Scientist: The target is a PARP catalytic domain-containing protein from the Acinetobacter calcoaceticus/baumannii complex, and the design is a 64-residue minibinder.

Target sequence: MYTQNDIQAYFEHLQNIDNSELNHPLYQNSNIFFHGTSLENYKKILKSGFKKEHSQFQACYFNKSIRISQKYAISKSETSPVLIAVNLDFIFSNEEYKEKYQLKDTDLKIHSDIPADKIIHVIYL

Starting binder: GPDPAAVFESFPPDVQRAVSETMRKYLLLALADGVSEEERARIAEGKNEALNRIKQAYLEERAQ

The two are predicted to dock like this:
């Protein structure tokens, strides 16, 4: 059972969801992308990472645009949409992945699984 | 503080639904085409007020 202070902090977290937390200098200087999904799917991702086998095109999908990812998250969830911020520097800096991704505008498609330890932050919508 | 997902899951279903519907409503309003920065600020105020009402109702119910 959570304390009254824990409940207060939870609601303050929801009230503070906006782009200002995502303008932190770490986000400005790295390849951070967003994945919008449901809370249920996030729990699976946290355990097993992003799995390309769960998509139609054997790929994991991310977007540089918070706004587009928010729209996608809302379309996926009836109860609790989330935004997952992921550091993808290892994709862009590693020769192994050089031919395993496609970036068009803000849309990023990666033909590889992405480990859960690349998750930086989760925003509960 | 504790994991927000765990805190959310500890709520009764009606509270979970109220929070989720509120967040979805105000996000969709903020993302509508042509919303100005001033309108977005007003939408955020509405979201905060709605969340405060849900919080207070839950805390009062829980205290019984």
């Amino acid at each position: 059972m959570y304390t009254q202070n824990d409940i207060q902090a939870y609601f303050e977290h929801l009230q503070n969801i906006d782009n200002s937390e995502l303008n932190h200098p770490l986000y400005q200087n790295s390849n951070i992308f967003f994945h919008g999904t449901s809370l249920e799917n996030y729990k699976k991702i946290l355990k097993s990472g992003f799995k390309k086998e769960h998509s139609q095109f054997q790929a994991c999908y991310f977007n540089k645009s918070i706004r587009i990812s928010q729209k996608y998250a809302i379309s996926k969830s009836e109860t609790s949409p989330v935004l997952i911020a992921v550091n993808l520097d290892f994709i862009f800096s590693n020769e192994e992945y050089k031919e395993k991704y496609q970036l068009k505008d803000t849309d990023l498609k990666i033909h590889s699984d992405i480990p859960a330890d690349k998750i930086i932050h989760v925003i509960y919508l | 503080g504790p994991d927000p997902a765990a805190v959310f899951e500890s709520f009764p279903p009606d509270v979970q639904r109220a929070v989720s519907e509120t967040m979805r409503k105000y996000l969709l309003l903020a993302l509508a085409d042509g919303v100005s920065e001033e309108e977005r600020a007003r939408i955020a105020e509405g979201k905060n007020e709605a969340l405060n009402r849900i919080k207070q109702a839950y805390l009062e119910e829980r205290a019984q």

Where does it sit?

Colleague: Its three helices cover a largely helical site. Target I7, Y10, F11 and L14 form a hydrophobic patch, with polar Q15 and D18 further along that helix. Another target helix presents R67, Q70, K71 and I74. All structures and outcomes here are computed, not measured. Each step changes the baseline, the best binder so far.

Scientist: Is the M23L variant going to bind the target worse?

Colleague: No, about equally, by prediction. Methionine, in the second helix, rests against target L14 and L125, while the shorter, branched leucine keeps only L14. The pose shifts, gaining a contact with target H121 but losing others, including binder E9's salt bridge to target K43. The baseline stays.

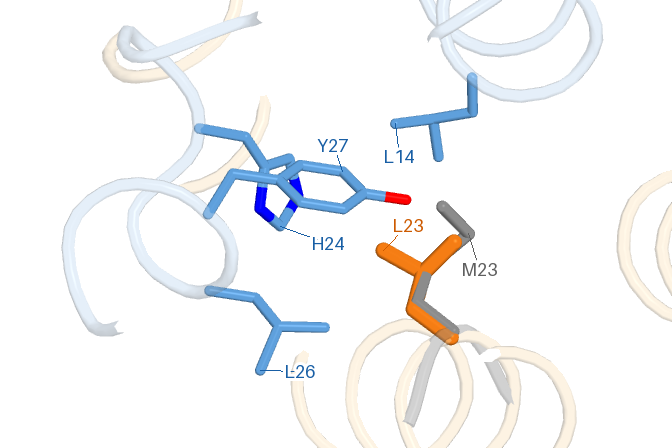
M23L near target L14, H24, L26 and Y27, with the old side chain gray, the new one orange and target residues blue. These views use one predicted model apiece and draw its polar contacts as dashes; the text counts only contacts that most of the models share.

Scientist: Is S20H worse at binding than the baseline?

Colleague: No, they're predicted to be comparable. Serine, also in the second helix, hydrogen-bonds to the backbone of target T79, whereas histidine finds no lasting partner. That bond seems dispensable, but the change isn't kept.

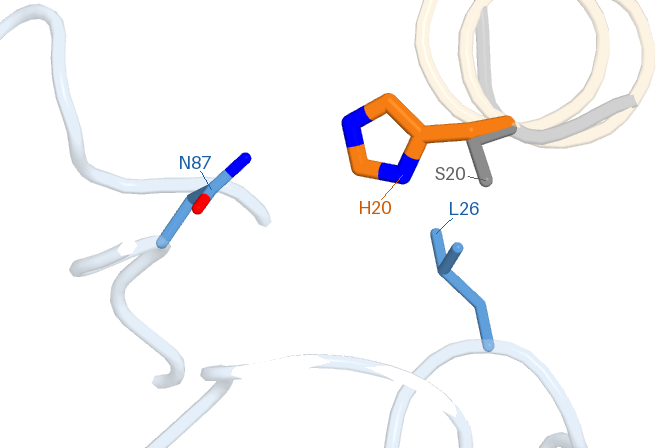
S20H with target L26 and N87.

Scientist: How would V7F/L27E change engagement with the target?

Colleague: It weakens predicted engagement, and the variant can't be placed reliably. V7, in the first helix, lies against target Y2 and Y10, and L27, in the second, against target Q70, I74 and L125. Phenylalanine may crowd the tyrosines, or glutamate may suit those mostly nonpolar neighbours poorly. Both are dropped.

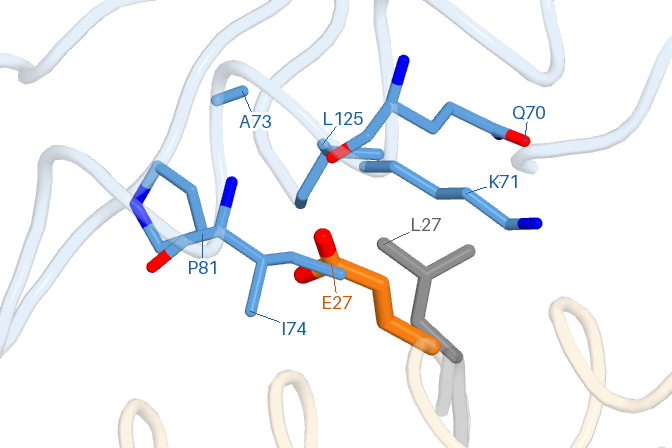
L27E overlaid on the baseline pose, near target Q70, I74 and L125.

Scientist: What is the expected outcome of F8W/A32I/L51F?

Colleague: Probably diminished binding, with no dependable pose, so the baseline stands. F8 meets target Y10 and L39, L51 in the third helix meets target F11, L14 and Q15, and loop residue A32 has no regular partner. Every replacement is larger, so crowding is plausible, though I can't say where.

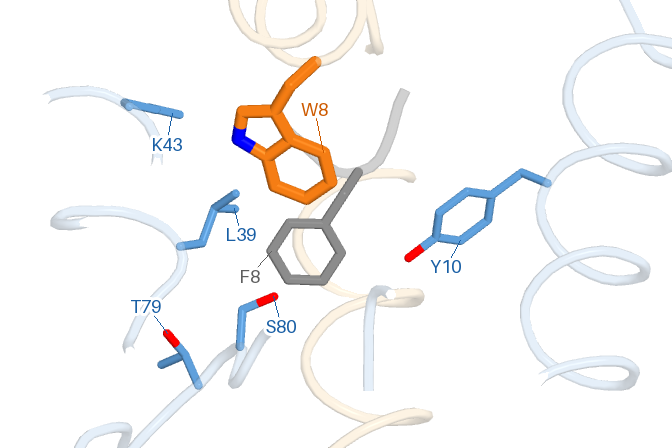
F8W overlaid on the baseline pose, near target Y10, L39 and K43.

Scientist: Would S10M/L27V/K55P bind any differently from the baseline?

Colleague: Yes, more weakly in the prediction, and its placement is uncertain. S10 touches target Y2, valine shortens the side chain facing target I74, and K55 hydrogen-bonds to target Q8 while lying against target F11. Proline could disrupt the third helix, but its effect isn't isolated. None carries forward.

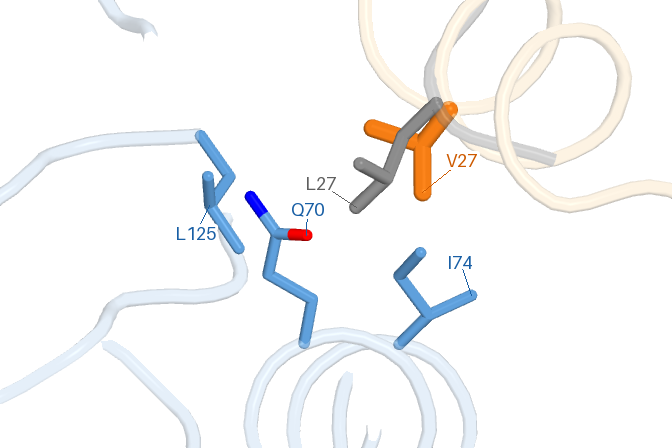
L27V overlaid on the baseline pose, beside target Q70, I74 and L125.

Scientist: Which direction does binding move with S20A/A32S/L51M?

Colleague: Downward, as modelled, without a trustworthy pose. Alanine removes the hydroxyl at target T79, and flexible methionine replaces leucine on the hydrophobic patch. Histidine already gave up the T79 bond harmlessly, so the contacts don't settle the cause. The baseline remains.

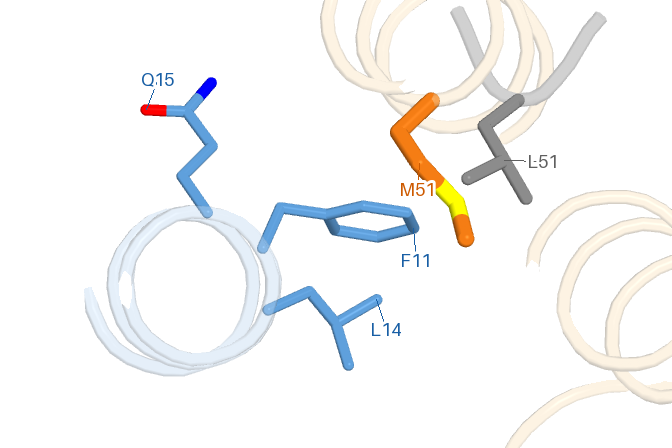
L51M with target F11, L14 and Q15.

Scientist: Is S10D/L31P/A32V going to bind worse?

Colleague: No, the prediction is about equal. D10 still touches target Y2. L31, late in the second helix, contacts target R67 and K71 and makes a backbone hydrogen bond to R67, whereas proline only grazes that area and V32 brushes target N23. Binder L28 takes up a backbone bond to R67, perhaps compensating. These aren't adopted.

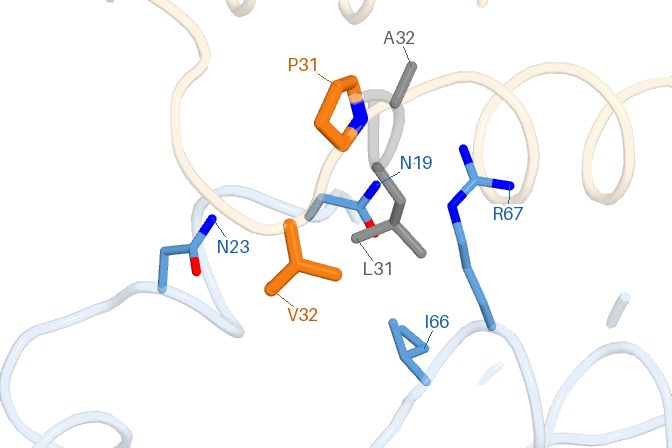
L31P/A32V near target N19, N23, I66 and R67.

Scientist: Is L27G/L51I worse at binding than the baseline?

Colleague: No, they're computed to be comparable. Isoleucine preserves leucine's contacts with target F11, L14 and Q15. Glycine gives up target Q70, I74 and L125, and binder L31 loses packing too, suggesting that leucine at 27 isn't essential. The baseline is unchanged.

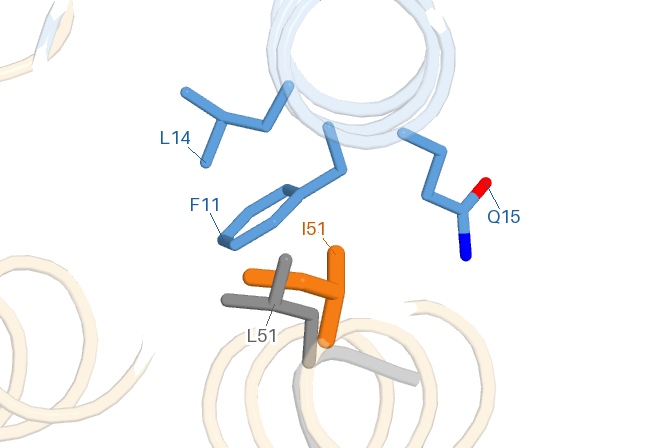
L51I against target F11, L14 and Q15.

Scientist: How would L27R change engagement?

Colleague: It strengthens predicted engagement and becomes the baseline. Arginine keeps leucine's contact with target I74, leaves target L125, and adds a salt bridge to target D18 and a hydrogen bond to target Q70. It probably suits this mixed surface because its long stem can cover nonpolar atoms while its charged tip reaches polar partners.

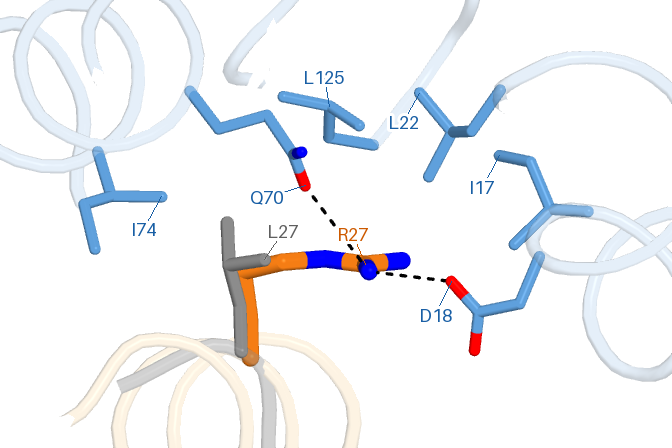
L27R among target I17, D18, Q70, I74 and L125.

Scientist: What is the expected outcome of L31Y/D33S?

Colleague: Probably greatly diminished binding. L31 now lies against target R67, Q70 and K71, but tyrosine only skims target D18 and Q70. In the following loop, serine forfeits D33's salt bridge to target R67. Binder R27 also loses its bond to Q70. Either change could be responsible, and both are discarded.

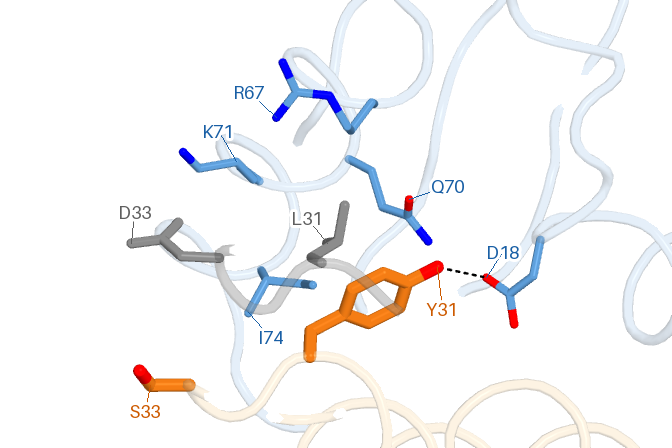
L31Y/D33S near target D18, R67, Q70 and K71.

Scientist: Would A5P/K55M/E61A bind any differently?

Colleague: Yes, it's predicted to bind more strongly, and all three carry forward. Proline keeps alanine's contacts with target L39 and Y124, methionine keeps lysine's with target Q8 and F11, and position 61 stays off the interface. The contacts don't explain the gain. Proline might steady the start of the first helix, or uncharged methionine might sit better on the aromatic ring.

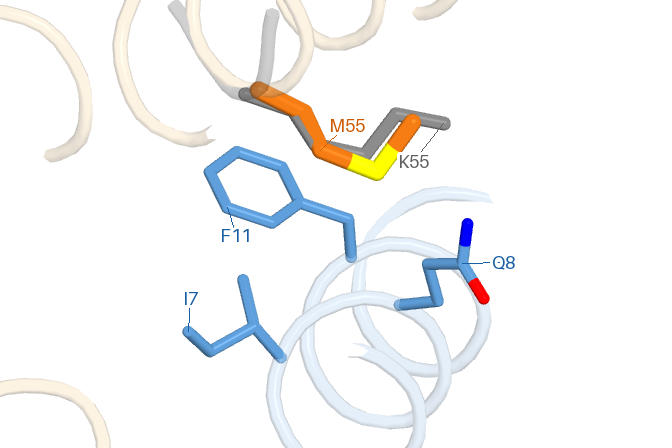
K55M beside target I7, Q8 and F11.

Scientist: Which direction does binding move with M23A/A32D?

Colleague: Upward, by prediction, making this the baseline. Alanine gives up methionine's contact with target L14 and only brushes target L125. At 32, a glancing contact with target R67 becomes a backbone hydrogen bond. Binder V19 gains target Y10, while K47 and N48 gain contacts with target Q15. A smaller residue 23 may let the helices settle, and aspartate may complement R67's charge, but their effects can't be separated.

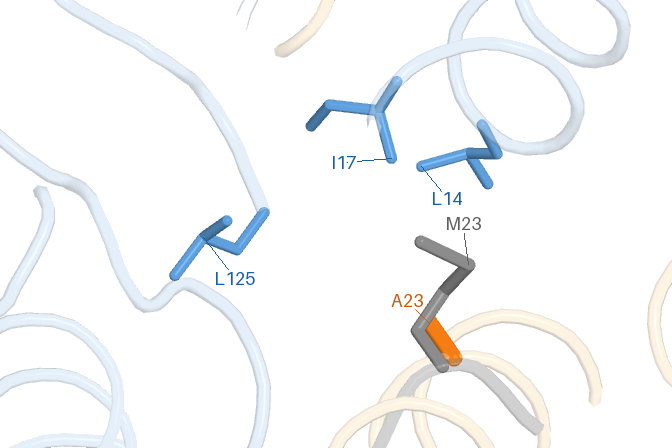
M23A near target L14, I17 and L125.

Scientist: Is L31E going to bind worse?

Colleague: Yes, far worse in the prediction, with no reliable placement, so leucine stays. Target R67 and K71 might seem to invite an acid, but leucine lies against them and target Q70, where a carboxylate could be costly to shield from water. Proline was tolerated in an earlier combination, so lost leucine contacts alone may not explain this.

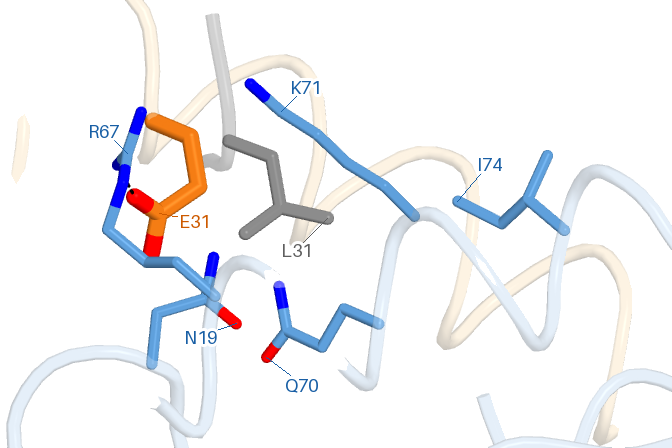
L31E near target R67, Q70, K71 and I74.

Scientist: Is P5A/R27W worse at binding than the baseline?

Colleague: Yes, it's predicted to be much worse, and the pose is unresolved. Position 5 reverts to alanine beside target L39 and Y124. Tryptophan can't reproduce arginine's salt bridge to target D18, a plausible cause, although the reversion may contribute. Neither is kept.

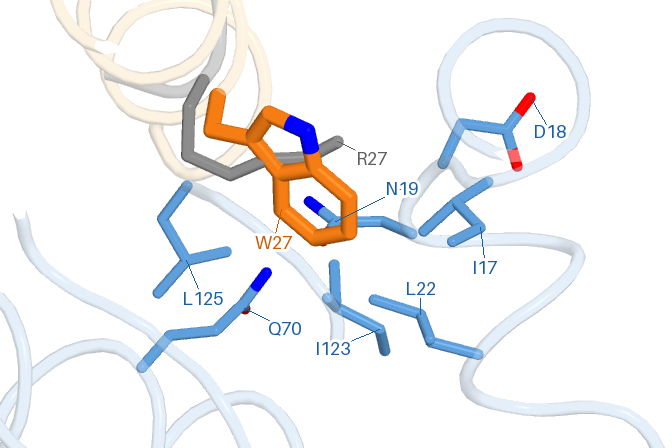
R27W among target I17, D18, L22 and Q70.

Scientist: How would I54R/R62K change engagement?

Colleague: It sharply weakens modelled engagement, leaving no credible pose. Both sit in the third helix, where I54 rests on target F11, and R62 hydrogen-bonds to target Y2's backbone and touches target I7. Arginine may bring charge onto the hydrophobic patch, or lysine may miss that backbone bond. The baseline holds.

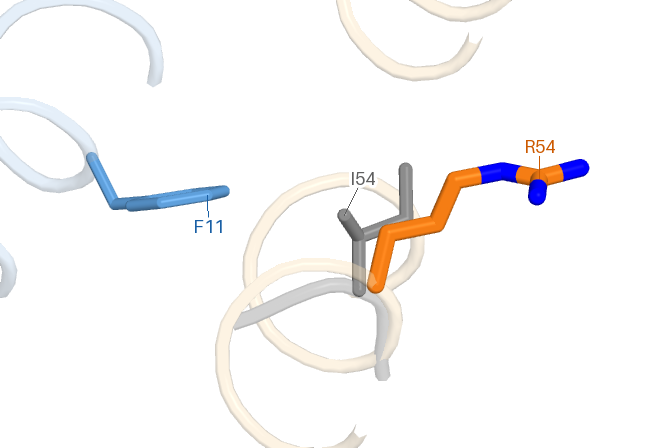
I54R overlaid on the baseline pose, beside target F11.

Scientist: What is the expected outcome of D3K/L59A/R62E?

Colleague: Probably much poorer binding, with the placement in doubt, so none is retained. D3 hardly reaches target Y124, but L59 covers target Q4 and I7. Alanine shrinks that cover, and glutamate can't donate arginine's hydrogen bond to target Y2. Loosening this end of the third helix is one possible explanation.

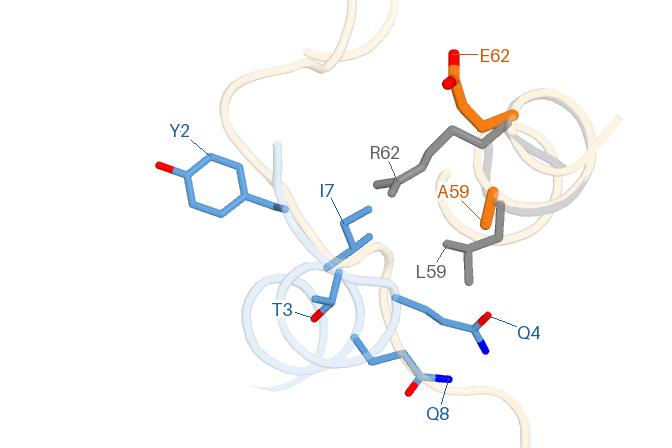
L59A/R62E overlaid on the baseline pose, near target Y2, Q4 and I7.

Scientist: Would N48D bind any differently?

Colleague: No, essentially no differently, as computed. In the third helix, the similarly shaped aspartate keeps asparagine's contact and backbone hydrogen bond with target Q15, so the amide seems unnecessary. N48 stays.

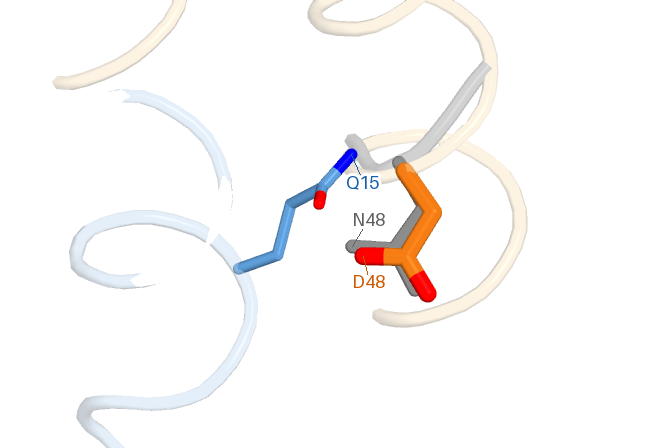
N48D beside target Q15.

Scientist: Which direction does binding move with V19F/R27I/K47W?

Colleague: Steeply downward in the prediction, with no convincing pose. V19 fits against target Y10 and F11, where phenylalanine may be too large. R27 and K47 both form salt bridges with target D18, and K47 also hydrogen-bonds to the backbone of target L14 and Q15. The replacements strip away both positive charges, though no single change can be blamed. The baseline stays.

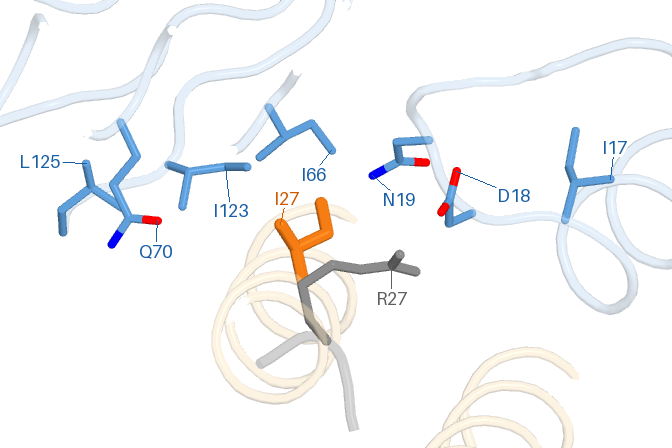
R27I near target I17, D18, N19 and Q70.

Scientist: So which design is best overall?

Colleague: The one carrying A5P/M23A/L27R/A32D/K55M/E61A. It's predicted to bind far better than the start, with a confidently modelled interface.

Final binder: GPDPPAVFESFPPDVQRAVSETARKYRLLALDDGVSEEERARIAEGKNEALNRIMQAYLEARAQ

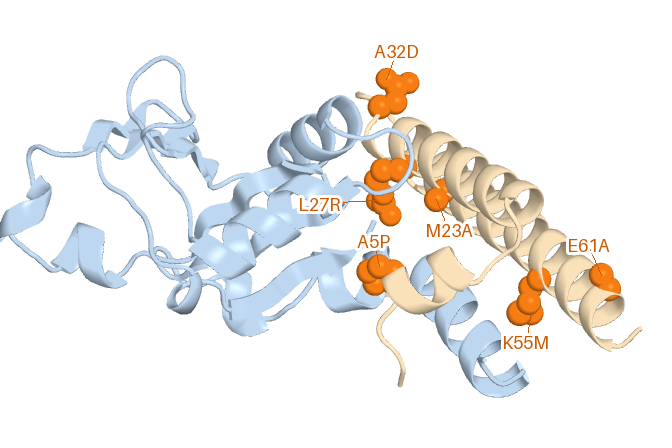
The final complex, with the target pale blue, the binder pale orange and side chains that differ from the start as orange spheres.

Scientist: What does this target want from a binder?

Colleague: The predictions favor nonpolar cover over target I7, Y10, F11 and L14, supplied by binder V7, F8, F11, V19, L51, I54, M55, Y58 and L59. At the ends, binder P5 meets target L39 and Y124, and R62 bonds to target Y2's backbone.

The clearest single gain is arginine at 27, reaching target D18 and Q70, with binder K47 also pairing with D18. Around target R67, the favored arrangement is leucine at 31 followed by aspartates at 32 and 33. Binder positions 20, 23 and 48 allow some variety, with small alanine at 23 in the best design.

The predictions argue most directly against glutamate at 31. They also discourage replacing R27 with a hydrophobic residue, adding bulk or charge over the hydrophobic patch, putting proline inside the third helix and replacing R62, although those warnings all rest on combined changes.